Designing an antibody Fv against Asl8081

The starting design is an antibody Fv that sits across a mostly helical surface of Asl8081, a protein from Nostocales. All structures and binding effects here are computed rather than measured.

Target sequence: MTYITSIERIGIAKATQKNISQILTIRFKDVPTELVEKLNKLYDIELLNQLLEKAVTIGSISEFGQQLSQEDKKIDNETSK

Starting design: VH: EVQLVESGGGLVQPGGSLRLSCAASGFTFSDFSMNWVRQAPGKGLEWVGEIEAKVFGGTTHYAESVKGRFTISRDDSKNSLYLQMNSLKTEDTAVYYCARLGYGPVPGASEAENEAPWGQGTTVTVSS VL: DIVMTQTPLSLSVTPGQPASISCKSSQSLVTKRRPNELNWVLQKPGQSPQRLIYEISNRDSGVPDRFSGSGSGTDFTLKISRVEAEDVGVYYCMQDLQNPTFGQGTKLEIK

Co-folded model of the target and the binder:
Amino acid sequence: MTYITSIERIGIAKATQKNISQILTIRFKDVPTELVEKLNKLYDIELLNQLLEKAVTIGSISEFGQQLSQEDKKIDNETSK
Amino acid sequence: EVQLVESGGGLVQPGGSLRLSCAASGFTFSDFSMNWVRQAPGKGLEWVGEIEAKVFGGTTHYAESVKGRFTISRDDSKNSLYLQMNSLKTEDTAVYYCARLGYGPVPGASEAENEAPWGQGTTVTVSS
Amino acid sequence: DIVMTQTPLSLSVTPGQPASISCKSSQSLVTKRRPNELNWVLQKPGQSPQRLIYEISNRDSGVPDRFSGSGSGTDFTLKISRVEAEDVGVYYCMQDLQNPTFGQGTKLEIK
Repeated sequence: MTYITSIERIGIAKATQKNISQILTIRFKDVPTELVEKLNKLYDIELLNQLLEKAVTIGSISEFGQQLSQEDKKIDNETSK
Repeated sequence: EVQLVESGGGLVQPGGSLRLSCAASGFTFSDFSMNWVRQAPGKGLEWVGEIEAKVFGGTTHYAESVKGRFTISRDDSKNSLYLQMNSLKTEDTAVYYCARLGYGPVPGASEAENEAPWGQGTTVTVSS
Repeated sequence: DIVMTQTPLSLSVTPGQPASISCKSSQSLVTKRRPNELNWVLQKPGQSPQRLIYEISNRDSGVPDRFSGSGSGTDFTLKISRVEAEDVGVYYCMQDLQNPTFGQGTKLEIK
């Protein structure tokens, strides 16, 4: 099992955010800036990897945006307790 | 140049209704979530509600103090944001701002896209 | 809702002296998924609010470097290293982890 430092986790998260944005841009051309802003605030690596897979498989940028909005609602529920 | 201009404020009696408008220019309006924020005379800022950008499904969210009475809508073809206010109370008296409460700047985005603009506000007075 | 509490609510400062404003949230704004959901907004006399600091410590475009933000968890601070006359106004902290909420505001005046 590889031990990952806090700095390495931040670097992995930022790289994954960038890869997701690149995939979306290749597939859909114009990616709304606020979608990228919301994405760049996510540092959960497991979630980011799930979103990376979604970026490859989803049918539209709006579908990705709604998935991202749903994940924000889950975060809100987690912090409310 | 990024601009937000509110209009439609005025004097209204308690229980009355009023519709505010916000005209946007200088950025791709449909790409951004938009917010209403109010400020009662001599008081601080209070978030009223939000309508999400089209890419997020265009859903609305409201402060508890206005739920069921206020409705936010948008018309992306007219670059316009609206606030329908019903069942107005004296405590709704405030200057109402439309604003883009964005996250931080995104590398590679334009200056207009990275701004967090606020309008100049429109005054609503609810009084007998 | 997340309650934001600012102290002090009023501050009178001689030009050139430092100022410090505290902001406390009713729950942590630093989560493993979203660690940076604290902003500072300034409303100068007779003007609309304008964003000053985003994501705890990042200055918005055109904000002088005498302004600095810091903090983590529930405790956040805005510092002005040398107050100038143009800095007068009301400072608000704001969270947007959930539906946005503002602190009560801190009015900065020149002595």

Numbering is sequential along each chain. Binder residues carry the label VH or VL, and unlabelled residues belong to the target.

VH Phe56 lies against Glu34, Leu35, Lys38, Gly65 and Ser69, while VH Val55 covers Pro32 and Ile61. VH Ser33 hydrogen-bonds to Glu34, and VH Tyr103 rests on Glu37 and Lys41. CDR-L1 supplies salt bridges, from VL Arg33 to Asp44 and Glu71, VL Arg34 to Asp72, and VL Glu37 to Lys41. Each variant is built on, and compared with, the best design so far, called the template.

1. With VH p.Val106Pro in CDR-H3 and VL p.Leu97Ala in CDR-L3, the modelled interface improves. The valine lies against Thr33, Val36 and Glu37, whereas proline only grazes Glu37, and alanine gives up leucine's contact with Thr79. The gain probably arises elsewhere: the binder shifts, VH Asp31 replaces VH Glu113 in hydrogen-bonding to Thr33, and VL Lys32 pairs with Asp44. Both swaps enter the template.

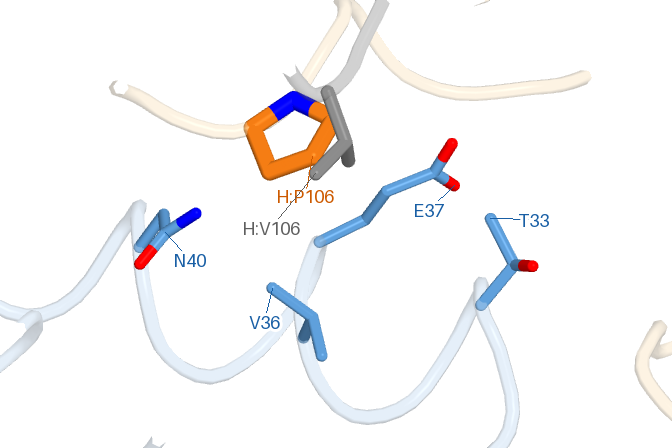
VH p.Val106Pro beside Thr33, Val36, Glu37 and Asn40, with the old side chain gray, the new one orange and target residues blue. The close-ups each come from a single predicted structure, whose polar contacts are dashed; only those that persist from model to model count as bonds in the text.

2. Combining VH p.Asp31Ser and VL p.Ala97Ser sends computed binding sharply down. The CDR-H1 aspartate touches Pro32 and hydrogen-bonds to Thr33, while the alanine has no stable partner. Serine may be too short to keep those bonds, but the variant cannot be placed reliably, so its contacts are unknown.

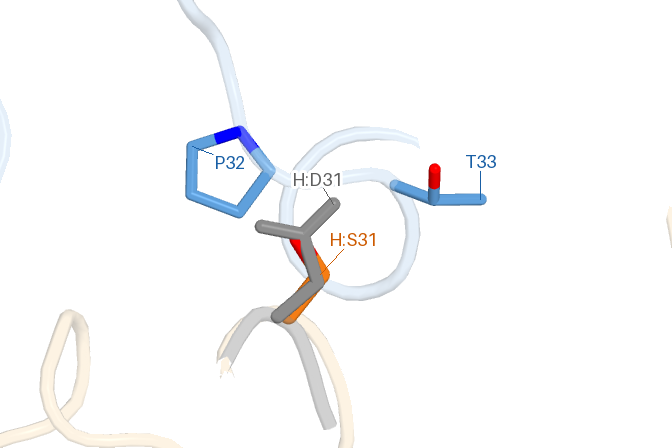
VH p.Asp31Ser with target Pro32 and Thr33.

3. The pair VH p.Gly57Tyr and VL p.Glu37Trp is computed to be highly unfavorable. In the template, the CDR-H2 glycine brushes Gln66 and the glutamate forms a salt bridge with Lys41. No dependable binding mode emerges, and either added bulk or lost charge could be responsible.

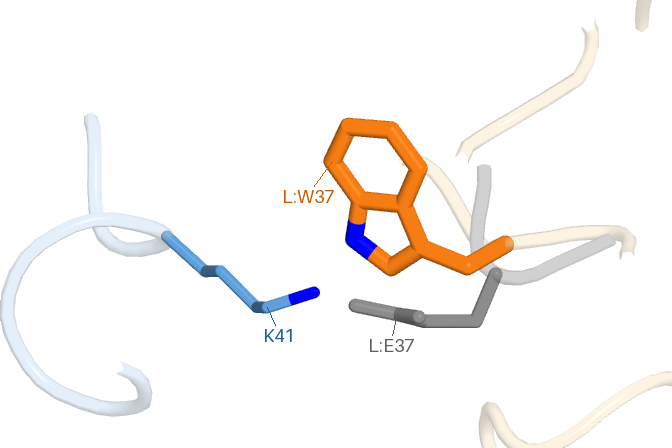
VL p.Glu37Trp near target Lys41, overlaid on the template's pose.

4. For VH p.Glu52Asp with VH p.Phe56Met, both in CDR-H2, the predicted effect is strongly negative. The shorter aspartate may miss glutamate's hydrogen bond to Ser69, and flexible methionine lacks the flat ring that spans the helices bearing Leu35 and Gly65. The variant's placement is too uncertain to check either idea.

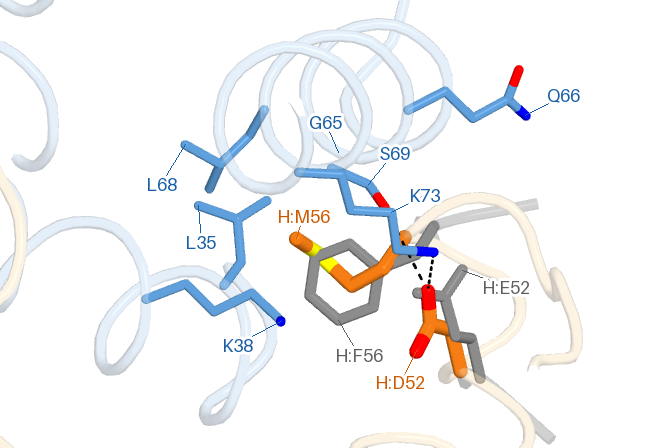
VH p.Phe56Met and VH p.Glu52Asp among target Leu35, Lys38, Gly65 and Ser69.

5. After VH p.Gly57Asn and VL p.Arg33Lys, the modelled interface deteriorates badly. The template's arginine lies along Lys41 and Leu42 and pairs with Asp72. Lysine keeps the charge, yet no convincing complex forms. Arginine's broad guanidinium group may matter, or the spot near Gln66 may require glycine.

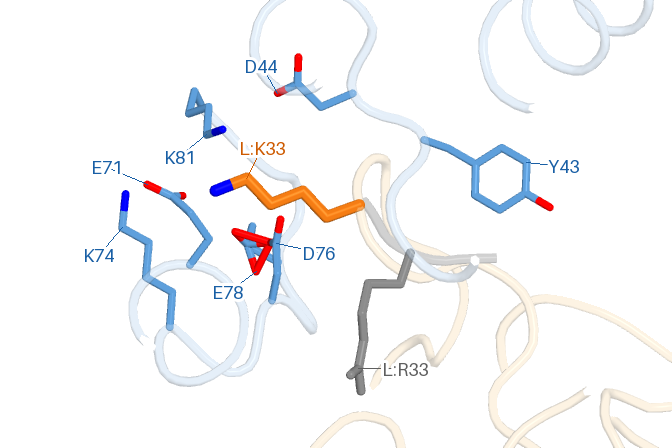
VL p.Arg33Lys with target Tyr43, Asp44, Glu71 and Asp76.

6. On its own, the reversion VH p.Pro106Val is expected to reduce affinity. Valine again covers Thr33, Val36 and Glu37, and VH Glu113 returns to Thr33, but VH Asp31 loses its hydrogen bonds there. This isolates proline as helpful in this template, apparently because the arrangement it permits outweighs valine's packing.

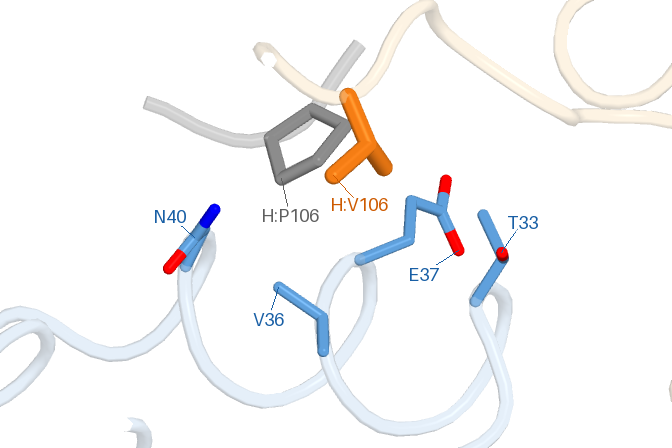
VH p.Pro106Val beside target Thr33, Val36, Glu37 and Asn40.

7. Computed binding drops steeply with VH p.Asp31Arg and VH p.Phe56Asp. One swap removes the carboxylate that bonds to Thr33, and the other puts a charge where the ring meets Leu35 and Gly65. Burying that charge is plausibly costly, though the variant has no trustworthy pose and the effects cannot be separated.

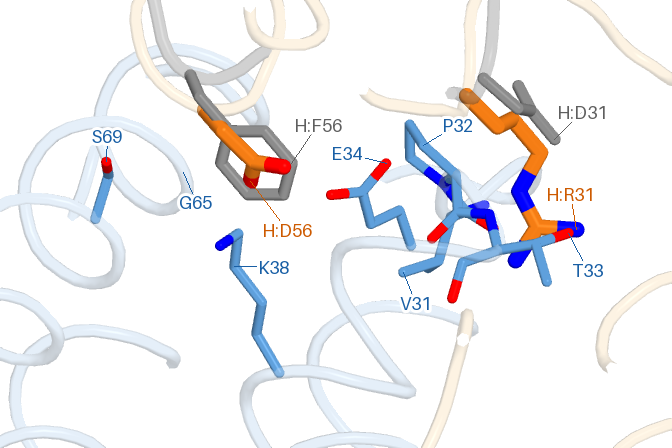
VH p.Phe56Asp and VH p.Asp31Arg overlaid on the template's pose, near target Pro32, Thr33, Lys38 and Gly65.

8. Together, VH p.Gly57Gln and VL p.Arg34Phe have a large negative predicted effect. The arginine rests on Tyr43 and shares a backbone hydrogen bond with Lys41. Phenylalanine could in principle do the same, but the binder finds no clear seat. The contacts do not reveal which swap is responsible.

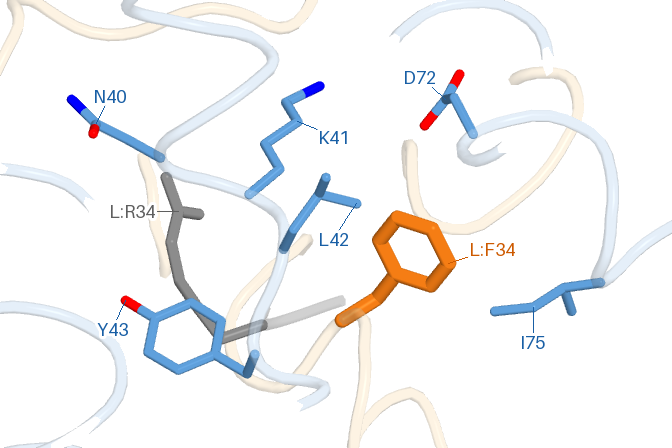
VL p.Arg34Phe with target Lys41, Tyr43, Asp72 and Ile75.

9. The variant carrying VH p.Val55Ile and VH p.Pro106Val is computed to be very unfavorable. VH Val55 fits against Pro32 and Ile61, and its backbone bonds to that of Gln66. The reversion alone keeps a defined pose in variant 6, whereas this pair does not. That points to isoleucine, whose extra carbon may crowd a snug site.

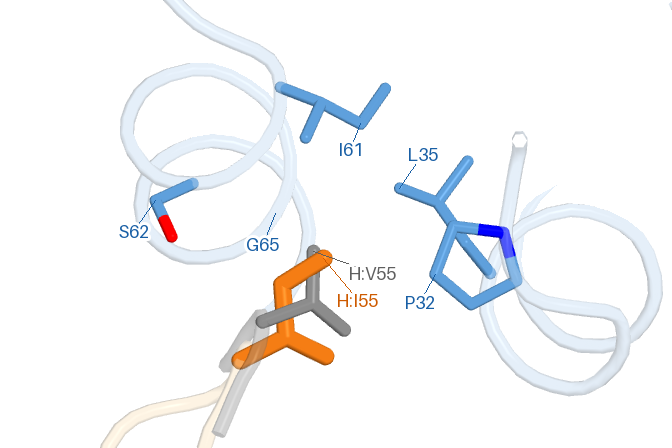
VH p.Val55Ile facing target Pro32, Leu35 and Ile61.

10. Introducing VH p.Thr59Val and VH p.Tyr103Lys is expected to reduce affinity greatly. The threonine only skims Lys73, but the CDR-H3 tyrosine spreads over Glu34, Glu37, Lys38 and Lys41. Trading its ring for a positive charge near those lysines seems the likelier cause, although no reliable complex is available to confirm it.

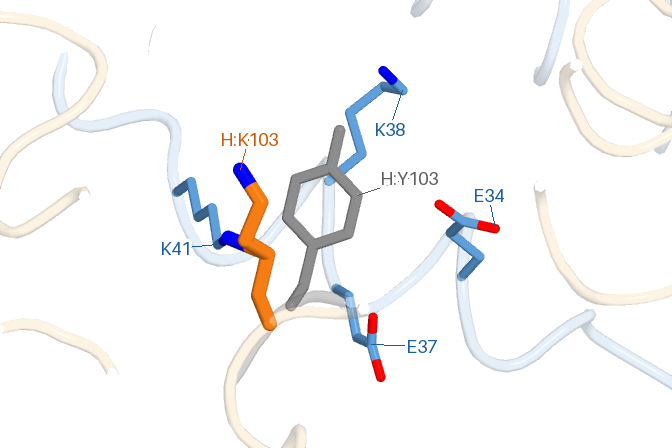
VH p.Tyr103Lys with target Glu34, Glu37, Lys38 and Lys41.

11. With VH p.Pro106Asn alone, computed binding goes down. Asparagine engages more than proline does, bonding to the Thr33 backbone and leaning on Glu37. However, the binder shifts and, despite gains elsewhere, loses the links from VH Asp31 to Thr33 and VL Lys32 to Asp44. As in variant 6, local contact seems not to repay the rearrangement.

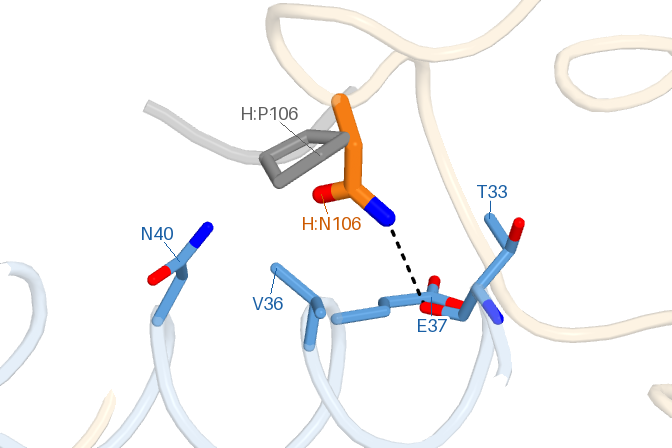
VH p.Pro106Asn beside target Thr33, Val36, Glu37 and Asn40.

12. The swaps VH p.Phe32Asn and VH p.Pro107Tyr make the modelled interface deteriorate severely. In the template, the phenylalanine contacts Thr33 and the proline just reaches Asn40. The variant's position is unresolved, perhaps because CDR-H1 loses aromatic packing or CDR-H3 loses stiffness.

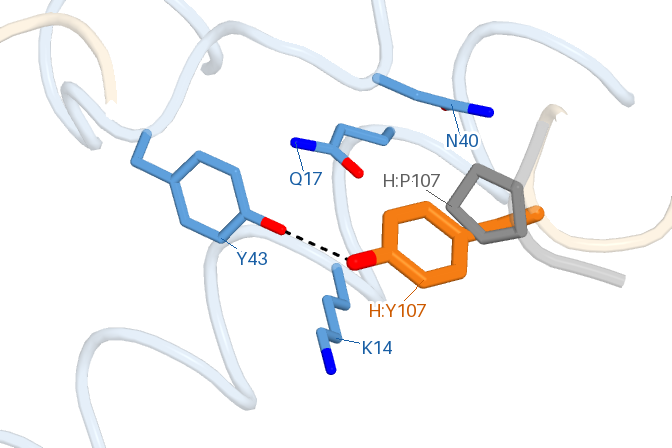
VH p.Pro107Tyr with target Lys14, Gln17, Asn40 and Tyr43.

13. When VH p.Gly57Ser accompanies VL p.Arg33Glu, the predicted effect is heavily negative. An acid replaces the salt-bridge partner of Asp72, so repulsion is plausible. Still, no credible pose results, and that is true of every variant that replaces VH Gly57, so the charge reversal cannot take sole blame.

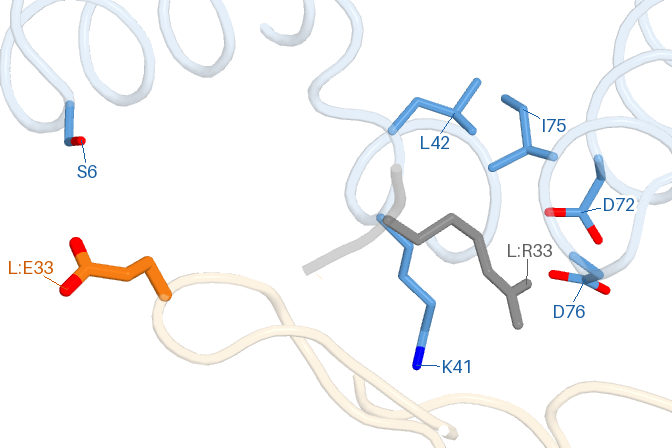
VL p.Arg33Glu overlaid on the template's pose, near target Lys41, Leu42, Asp72 and Asp76.

14. Pairing VH p.Phe32Arg with VH p.Pro106Val is expected to enhance affinity. Where phenylalanine touches Thr33, arginine instead forms salt bridges with Glu34 and Glu37, a helical turn apart. Valine regains Thr33, Val36 and Glu37, and VH Asp31 again loses its hydrogen bonds. Variant 6 differs only in lacking the arginine, so that residue earns the credit, probably through charge complementarity. Both swaps enter the template.

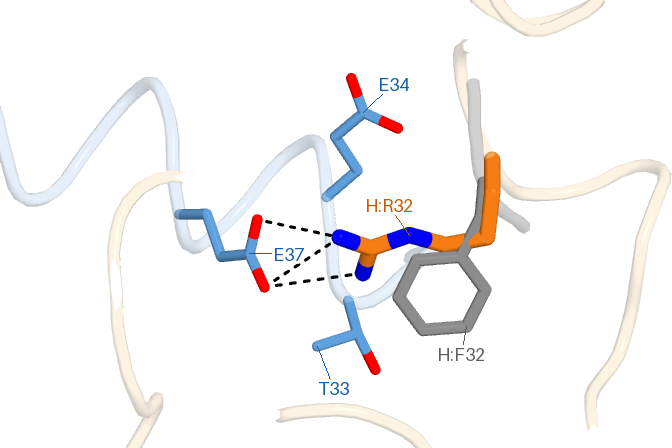
VH p.Phe32Arg with target Thr33, Glu34 and Glu37.

15. With VL p.Gln98Lys in CDR-L3, computed binding goes up. Glutamine hardly reaches Asp76 and Thr79, while lysine settles against Thr79 and Ser80. VL Thr31 also gains Ile75, and the backbones of VL Arg34 and VL Pro35 gain hydrogen bonds to Lys41, though VH Glu113 loses its bond to Thr33. The new lysine forms no salt bridge, so closer seating of VL may explain the benefit. The swap is kept.

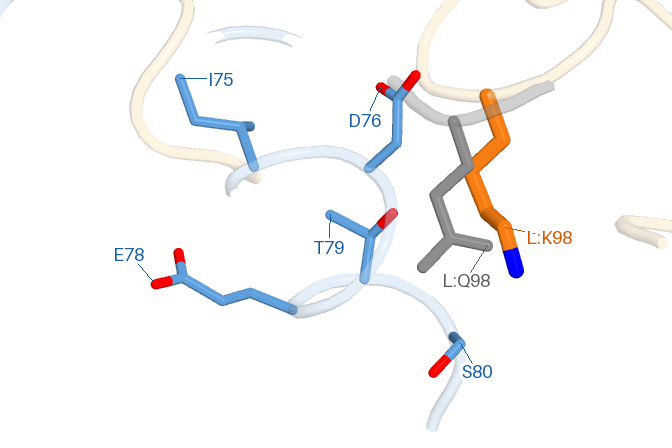
VL p.Gln98Lys near target Asp76, Glu78, Thr79 and Ser80.

Variant 15 is the best design overall, carrying VH p.Phe32Arg, VL p.Leu97Ala and VL p.Gln98Lys. Its predicted binding is far better than that of the start, and its interface is modelled with moderate confidence.

Final design: VH: EVQLVESGGGLVQPGGSLRLSCAASGFTFSDRSMNWVRQAPGKGLEWVGEIEAKVFGGTTHYAESVKGRFTISRDDSKNSLYLQMNSLKTEDTAVYYCARLGYGPVPGASEAENEAPWGQGTTVTVSS VL: DIVMTQTPLSLSVTPGQPASISCKSSQSLVTKRRPNELNWVLQKPGQSPQRLIYEISNRDSGVPDRFSGSGSGTDFTLKISRVEAEDVGVYYCMQDAKNPTFGQGTKLEIK

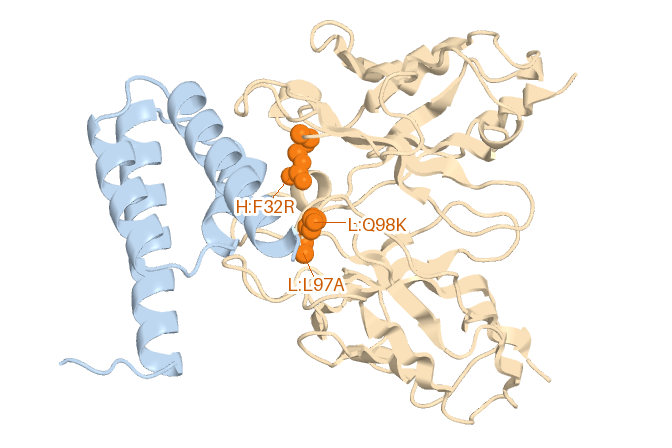
The final complex, with the target pale blue, the binder pale orange and side chains that differ from the start as orange spheres.

On the VH side, the predictions favor arginine at position 32 facing Glu34 and Glu37, a compact valine at 55 against Pro32 and Ile61, and aromatic rings at 56 and 103 around Lys38, although those rings are only replaced in paired swaps. At VH 106, proline beats valine and asparagine alongside VH Phe32, but only valine is tested with VH Arg32.

On the VL side, they favor lysine at 98 against Thr79 and Ser80, and keeping the basic run at 32 to 34, which meets Tyr43, Asp44, Asp72, Asp76 and Glu78. VL Glu37 and VL Glu55 offer acidic side chains to Lys41. The contribution of VL Ala97 is not established.

The predictions argue against enlarging VH Val55 and, less certainly, against replacing VH Gly57, removing the central rings or disturbing the charged residues of CDR-L1. Overall, they favor a binder that preserves its close aromatic and aliphatic packing and brings positive side chains to the target's acidic patches.